# Shaping a minibinder against a PadR regulator

The surface this binder covers is a mostly helical face of a PadR family transcriptional regulator from Spiroplasma, with a stretch of strand along one edge. The binder, 74 residues long, meets it with its first and fifth helices.

Target: MDVQLKKGVIELVILKMLNKQDMYGYEINNQINTRLEINKSTVYAILQKLIINNYCEIFIGELSDGPIRKYYRLTEKGKAYLENLEGEWKKFMHKVQDLLKCDY

Starting binder: DEDELFEKFLDAMTKGNIEDAIDTLGDFDPEFGDVFKEIVEKKMDASEVRELVANSGNDEIIEFFSDIIDVFMN

Binder helix 1 lies across the target's K40, Y44 and Q48 and reaches its strand residues R69, K70 and Y72. Helix 5 faces the target's Q4, K7 and the stretch from N39 to A45.

Every effect rests on a computed model of the interface, so structures and outcomes alike are predictions, not measurements. All replacements are in the binder, and each variant is built on, and compared with, the best design so far.

## The acidic side chains

Binder E7 lies against target Y44 and K70 and hydrogen-bonds to target Y72, while D11 grazes target Q48 and K70. Can you tell whether E7R+D11K damages the interface?

Result: Yes, predicted binding suffers badly, and no reliable pose emerges. Two acids become bases near the target's K70, so charge repulsion is a plausible cause.

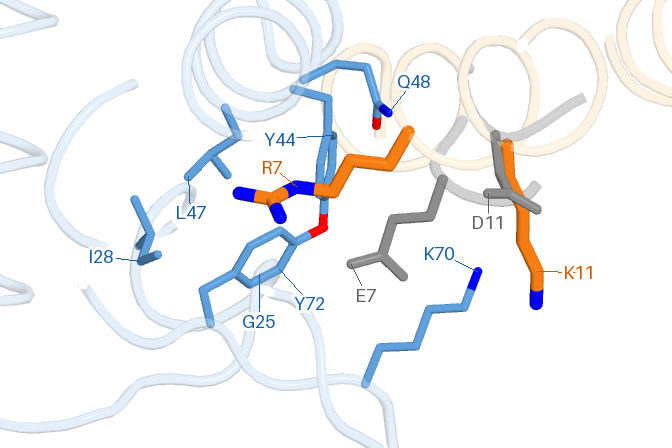
E7R+D11K laid onto the earlier pose near target Y44, K70 and Y72, with old side chains gray, new ones orange and target residues blue. These views use one predicted model apiece and draw its polar contacts as dashes; the discussion ignores those that don't recur across predictions.

Binder D3 nestles against target Y26, K40 and Y44, with a salt bridge to K40 and a hydrogen bond to Y44. D70 bonds to target Q4 and K7. Does D3E+D70E make the binder less effective?

Result: Yes, far less effective in the prediction, with no dependable placement. Both charges are kept, which suggests that side-chain length matters at one or both sites.

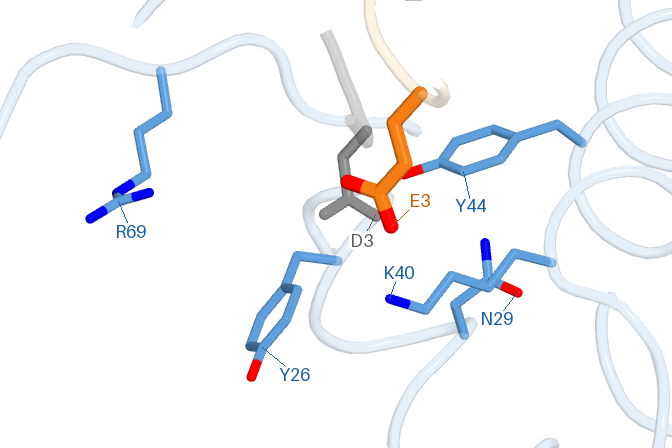
D3E beside target Y26, K40 and Y44.

## Around the target's Y44

Binder F6 rests on target K40, S41 and Y44, and L10 on target Y44 and Q48. Is F6Y+L10N likely to harm binding?

Result: Yes, it is likely harmful. Y6 keeps the same neighbors, N10 hydrogen-bonds to the backbone of target Y44, and N10, V71 and F72 all touch target Q48. However, binder E2 loses its salt bridge to target K40, and F64 leaves target S41. These mixed changes do not single out a cause.

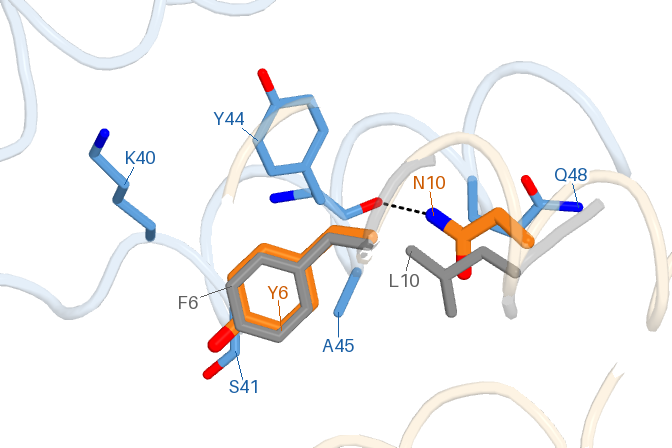
F6Y+L10N with target K40, S41, Y44 and Q48.

Binder E63, on helix 5, hydrogen-bonds to N39 in a target loop. Would pairing the same ring replacement with one here, F6Y+E63I, damage the interface?

Result: Yes, modelled binding suffers greatly and the pose is uncertain. Isoleucine cannot make that hydrogen bond, which may add to any cost of the tyrosine.

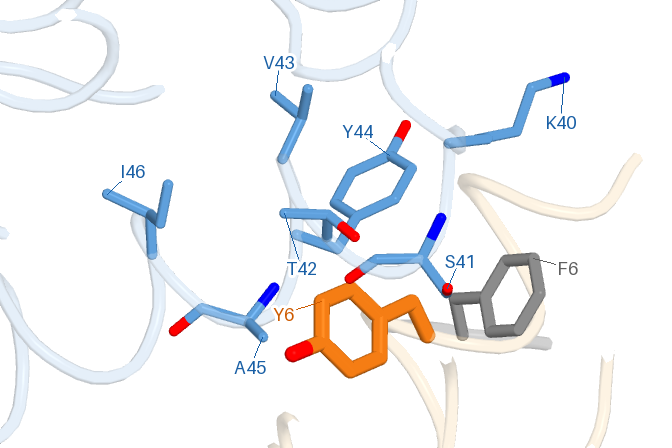
F6Y laid onto the earlier pose beside target K40, S41 and Y44.

Binder E2 forms a salt bridge with target K40, and E7 bonds to target Y72. Does E2A+E7L leave the binder less effective?

Result: Yes, it is predicted to be much less effective, and its position is unresolved. Leucine could still cover a ring, but both polar links disappear, probably costing a surface flanked by lysines its charge complement.

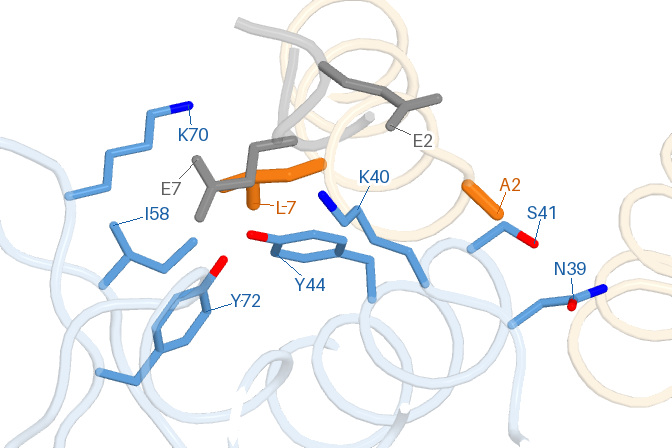
E2A+E7L laid onto the earlier pose near target K40, Y44, K70 and Y72.

Binder E4 leans on target R69, and L10 on target Y44 and Q48. Is E4M+L10I likely to be harmful?

Result: Yes, likely very harmful. I10 keeps both neighbors, but M4 hardly reaches R69. Binder D11 gains a salt bridge to target K70, while E2, E7 and T14 lose links to target K40, K70 and Q48, respectively. Isoleucine's branching near the backbone, or the missing charge, may unsettle helix 1.

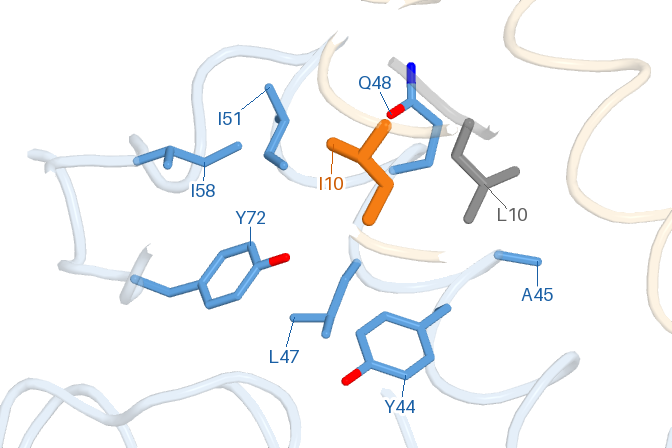
L10I among target Y44, A45 and Q48.

What about rings in place of E2, the partner of target K40, and L10, beside target Y44 and Q48? Does E2Y+L10Y damage the interface?

Result: Yes, binding is expected to suffer severely, and no trustworthy arrangement appears. Tyrosine may be too bulky at position 10, though a salt bridge is removed as well.

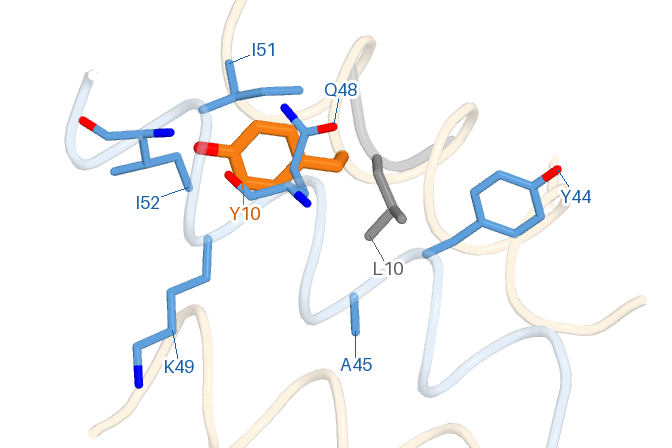
L10Y laid onto the earlier pose near target Y44, A45 and Q48.

L10H+E63L alters that same leucine and the glutamate bonded to target N39. Does it make the binder less effective?

Result: Yes, far less effective by prediction, with the docking left in doubt. Another ring at position 10 may fit poorly, and leucine cannot hydrogen-bond to N39.

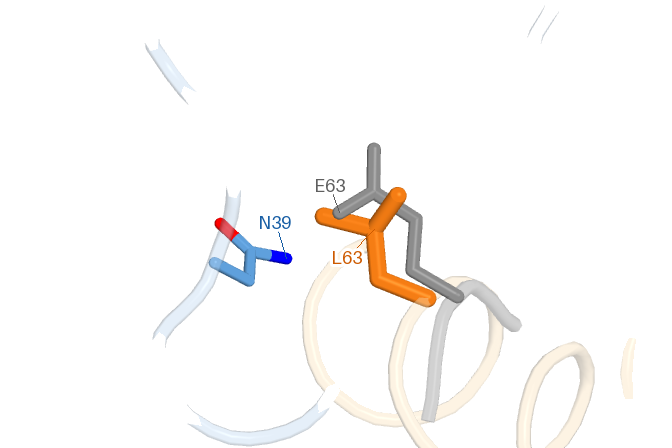
E63L laid onto the earlier pose beside target N39.

Binder K8 only brushes target K70, whereas E7 contacts target Y44, K70 and Y72. Is E7W+K8A likely to harm binding?

Result: Yes, the predicted harm is large, and the binder finds no convincing position. Since K8 touches so little, trading a carboxylate for a bulky ring is the likelier cause, although it is not tested alone.

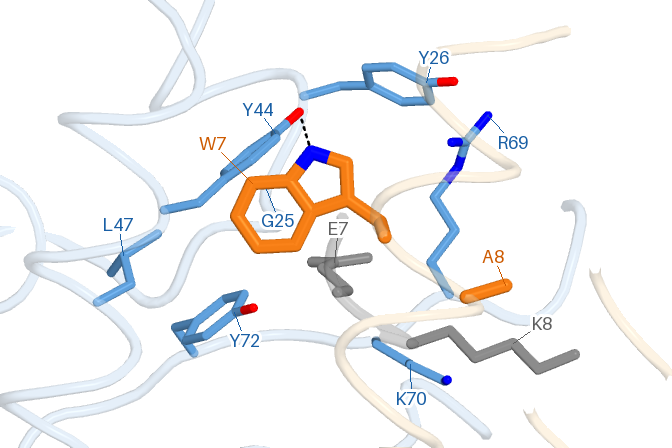
E7W+K8A near target Y44, K70 and Y72.

Return to F6, on target K40, S41 and Y44, and L10, on target Y44 and Q48. Can you tell whether F6W+L10N damages the interface?

Result: No, it likely benefits binding, and this becomes the best design so far. W6 covers the same three residues. N10 bonds to the backbone of target Y44 and touches target Q48, as do V71 and F72. Binder E63 gains contact with target V3, while E2's salt bridge and D67's packing on target T42 are lost.

This variant differs from F6Y+L10N only at position 6, so tryptophan is favored over tyrosine there, perhaps because its broader ring covers the patch better. N10's own contribution remains unknown.

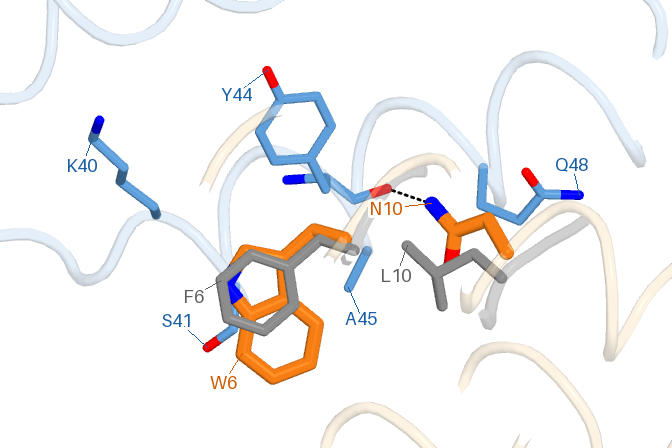
F6W+L10N with target K40, S41, Y44 and Q48.

## The polar rim

With W6 and N10 carried forward, D3 still sits among target Y26, K40 and Y44, and S66 skims target Q4. Does D3E+S66D make the binder less effective?

Result: Yes, much less effective in the model, and the binder shifts. D66 gains bonds to target Q4 and K7. E3 keeps touching target Y44 but leaves Y26 and K40, bonding to target Y72 instead. W6 also slips off target K40. The longer acid may not fit where aspartate does.

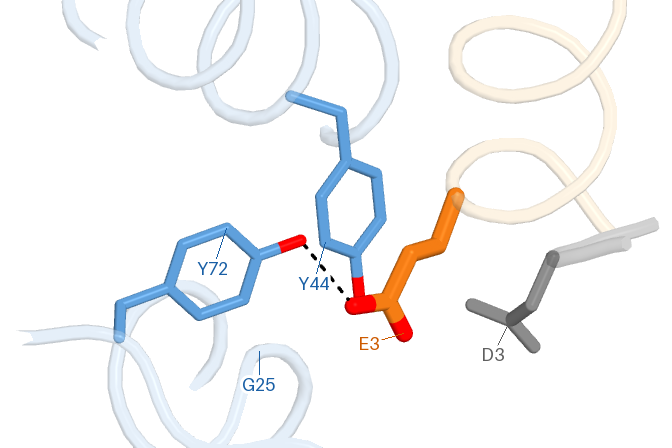
D3E near target Y44 and Y72, with the old binder laid onto the new pose.

Binder E7 still bonds to target Y72, and E63 now touches target V3. Is shortening both, with E7D+E63S, likely to be harmful?

Result: Yes, likely very harmful, with no clear binding pose. Aspartate keeps the charge but may fall short of target Y72, while serine gives up both reach and charge.

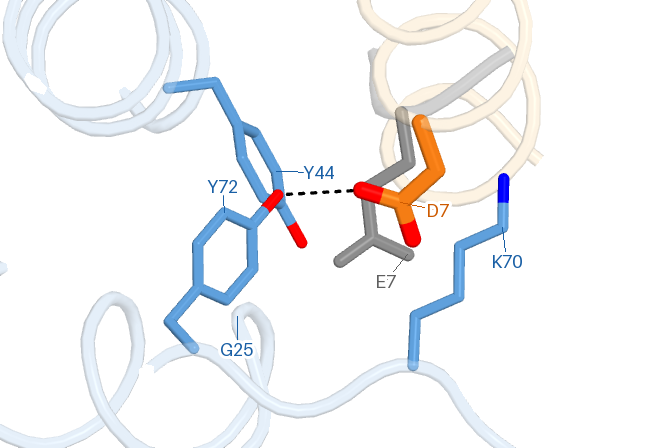
E7D near target Y44, K70 and Y72.

D3N+E7D changes the two acids that hydrogen-bond to target Y44 and Y72. Would it damage the interface?

Result: Yes, computed binding suffers heavily, and the placement is unreliable. Asparagine has aspartate's size but cannot form a salt bridge with target K40, and position 7 again loses reach. Either could be responsible.

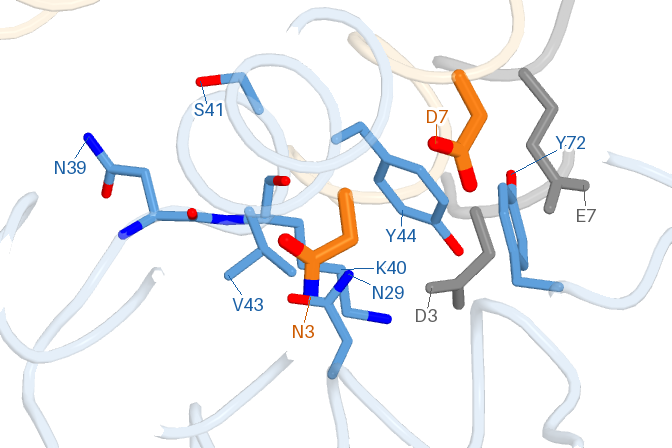
D3N+E7D laid onto the earlier pose near target K40, Y44 and Y72.

Binder D3 pairs with target K40, whereas D11 only grazes target K70. Does D3Y+D11E render the binder less effective?

Result: Yes, it is expected to be far less effective, and no settled pose is found. D11E is a mild change at the margin, so suspicion falls on the large, uncharged ring at position 3.

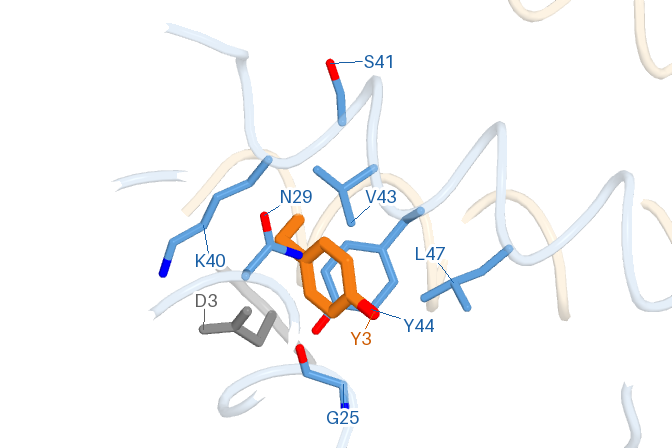
D3Y laid onto the earlier pose near target K40, S41 and Y44.

## Helix 5 and the body of the binder

Binder F72 lies against target Q48 and I52, while F32, in helix 3, has no lasting contact with the target. Is F32Y+F72Y likely to harm binding?

Result: No, it is likely beneficial and becomes the best design so far. Binder Y72 stays on target I52 and hydrogen-bonds to target Q48. N10 adds a backbone hydrogen bond to Q48, and D67 packs on target T42 again. Tyrosine plausibly suits this mixed polar and greasy spot, but Y32, still away from the target, could help indirectly.

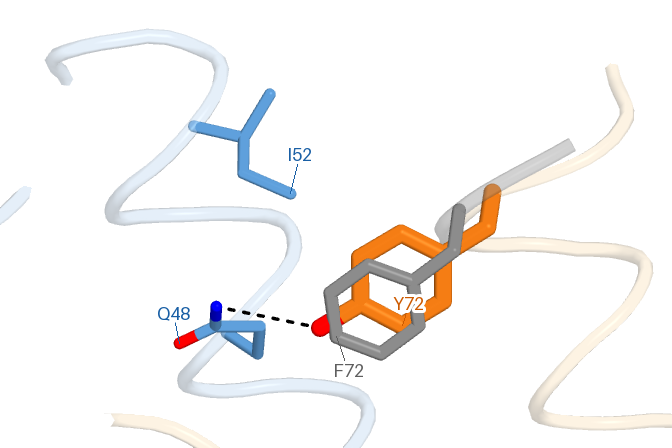
F72Y beside target Q48 and I52.

Both tyrosines are carried forward. Binder I18, in helix 2, makes no regular target contact, and S66 lightly touches target Q4 and K7. Does I18F+S66D damage the interface?

Result: Yes, predicted binding suffers greatly. D66 bonds to Q4 and K7, but binder D70 loses its salt bridge to K7, so the acids may compete for one lysine. F18 stays off the target and might disturb the binder's own packing.

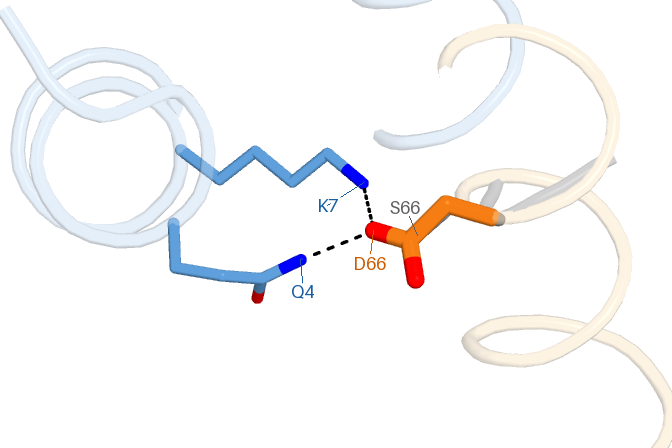
S66D beside target Q4 and K7.

Binder V71 sits on target A45 and Q48, while E60 has no consistent partner on the target. Does E60D+V71L make the binder less effective?

Result: Yes, much less effective in the prediction, which yields no credible pose. Leucine may be too large for a close fit against A45, though E60D cannot be ruled out.

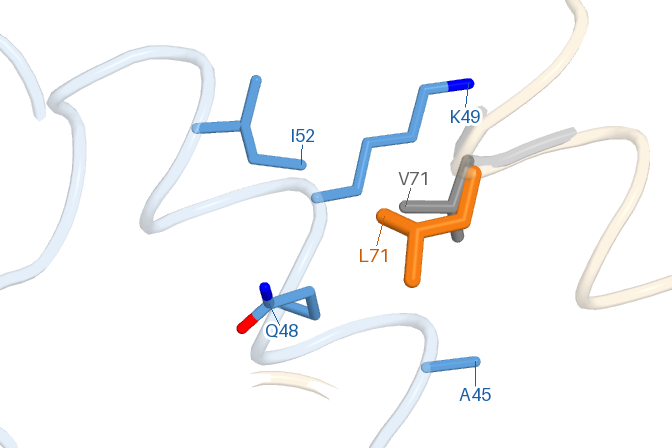
V71L laid onto the earlier pose near target A45 and Q48.

Binder D67 forms a salt bridge with target K7, hydrogen-bonds to target T42 and touches target A45. V35, in helix 3, lies outside the interface. Is V35A+D67T likely to be harmful?

Result: Yes, likely very harmful. T67 trades those contacts for packing on target S41. Binder D1, W6 and E7 lose links to target R69, K40 and K70, respectively, although D11 gains a salt bridge to K70. Losing the charged anchor probably matters, and the smaller A35 may also loosen the fold.

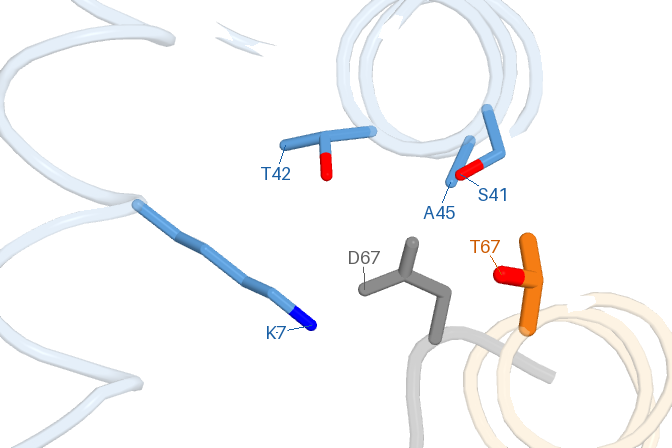
D67T among target K7, S41, T42 and A45.

## The whole interface

The best design overall carries F6W+L10N+F32Y+F72Y. Its interface is modelled with confidence, and it is predicted to bind far better than the starting binder.

Final binder: DEDELWEKFNDAMTKGNIEDAIDTLGDFDPEYGDVFKEIVEKKMDASEVRELVANSGNDEIIEFFSDIIDVYMN

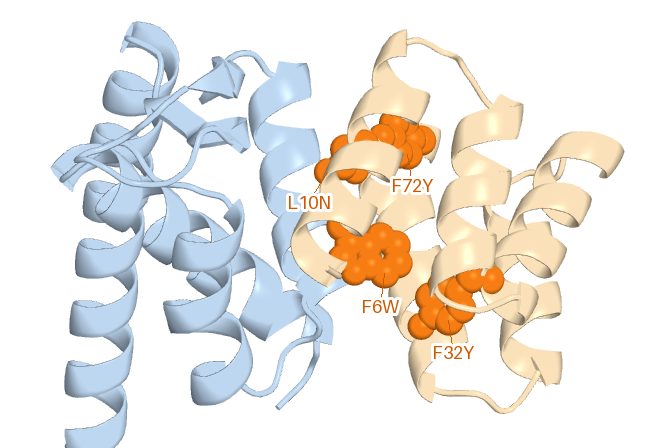
The final complex, with the target pale blue, the binder pale orange and the side chains that differ from the start shown as orange spheres.

So what does this target want? Because replacements come in pairs, most preferences are inferences. The predictions favor acids of particular lengths: aspartate at binder position 3 for target K40 and Y44, glutamate at 7 for target Y72, and aspartate at 67 for target K7 and T42. They also favor keeping binder E63 beside target V3 and N39, and D70 beside target K7.

Between these anchors, they favor tryptophan over tyrosine at binder position 6, against target K40, S41 and Y44. Around target Q48, the favored combination is a small polar N10, a compact V71 and a tyrosine at 72 that both hydrogen-bonds and covers target I52.

The predictions argue against reversing, removing or resizing the anchoring acids, placing rings at position 10, enlarging position 71 or adding an acid at 66. A new bond is not enough if the existing fit is lost in making it.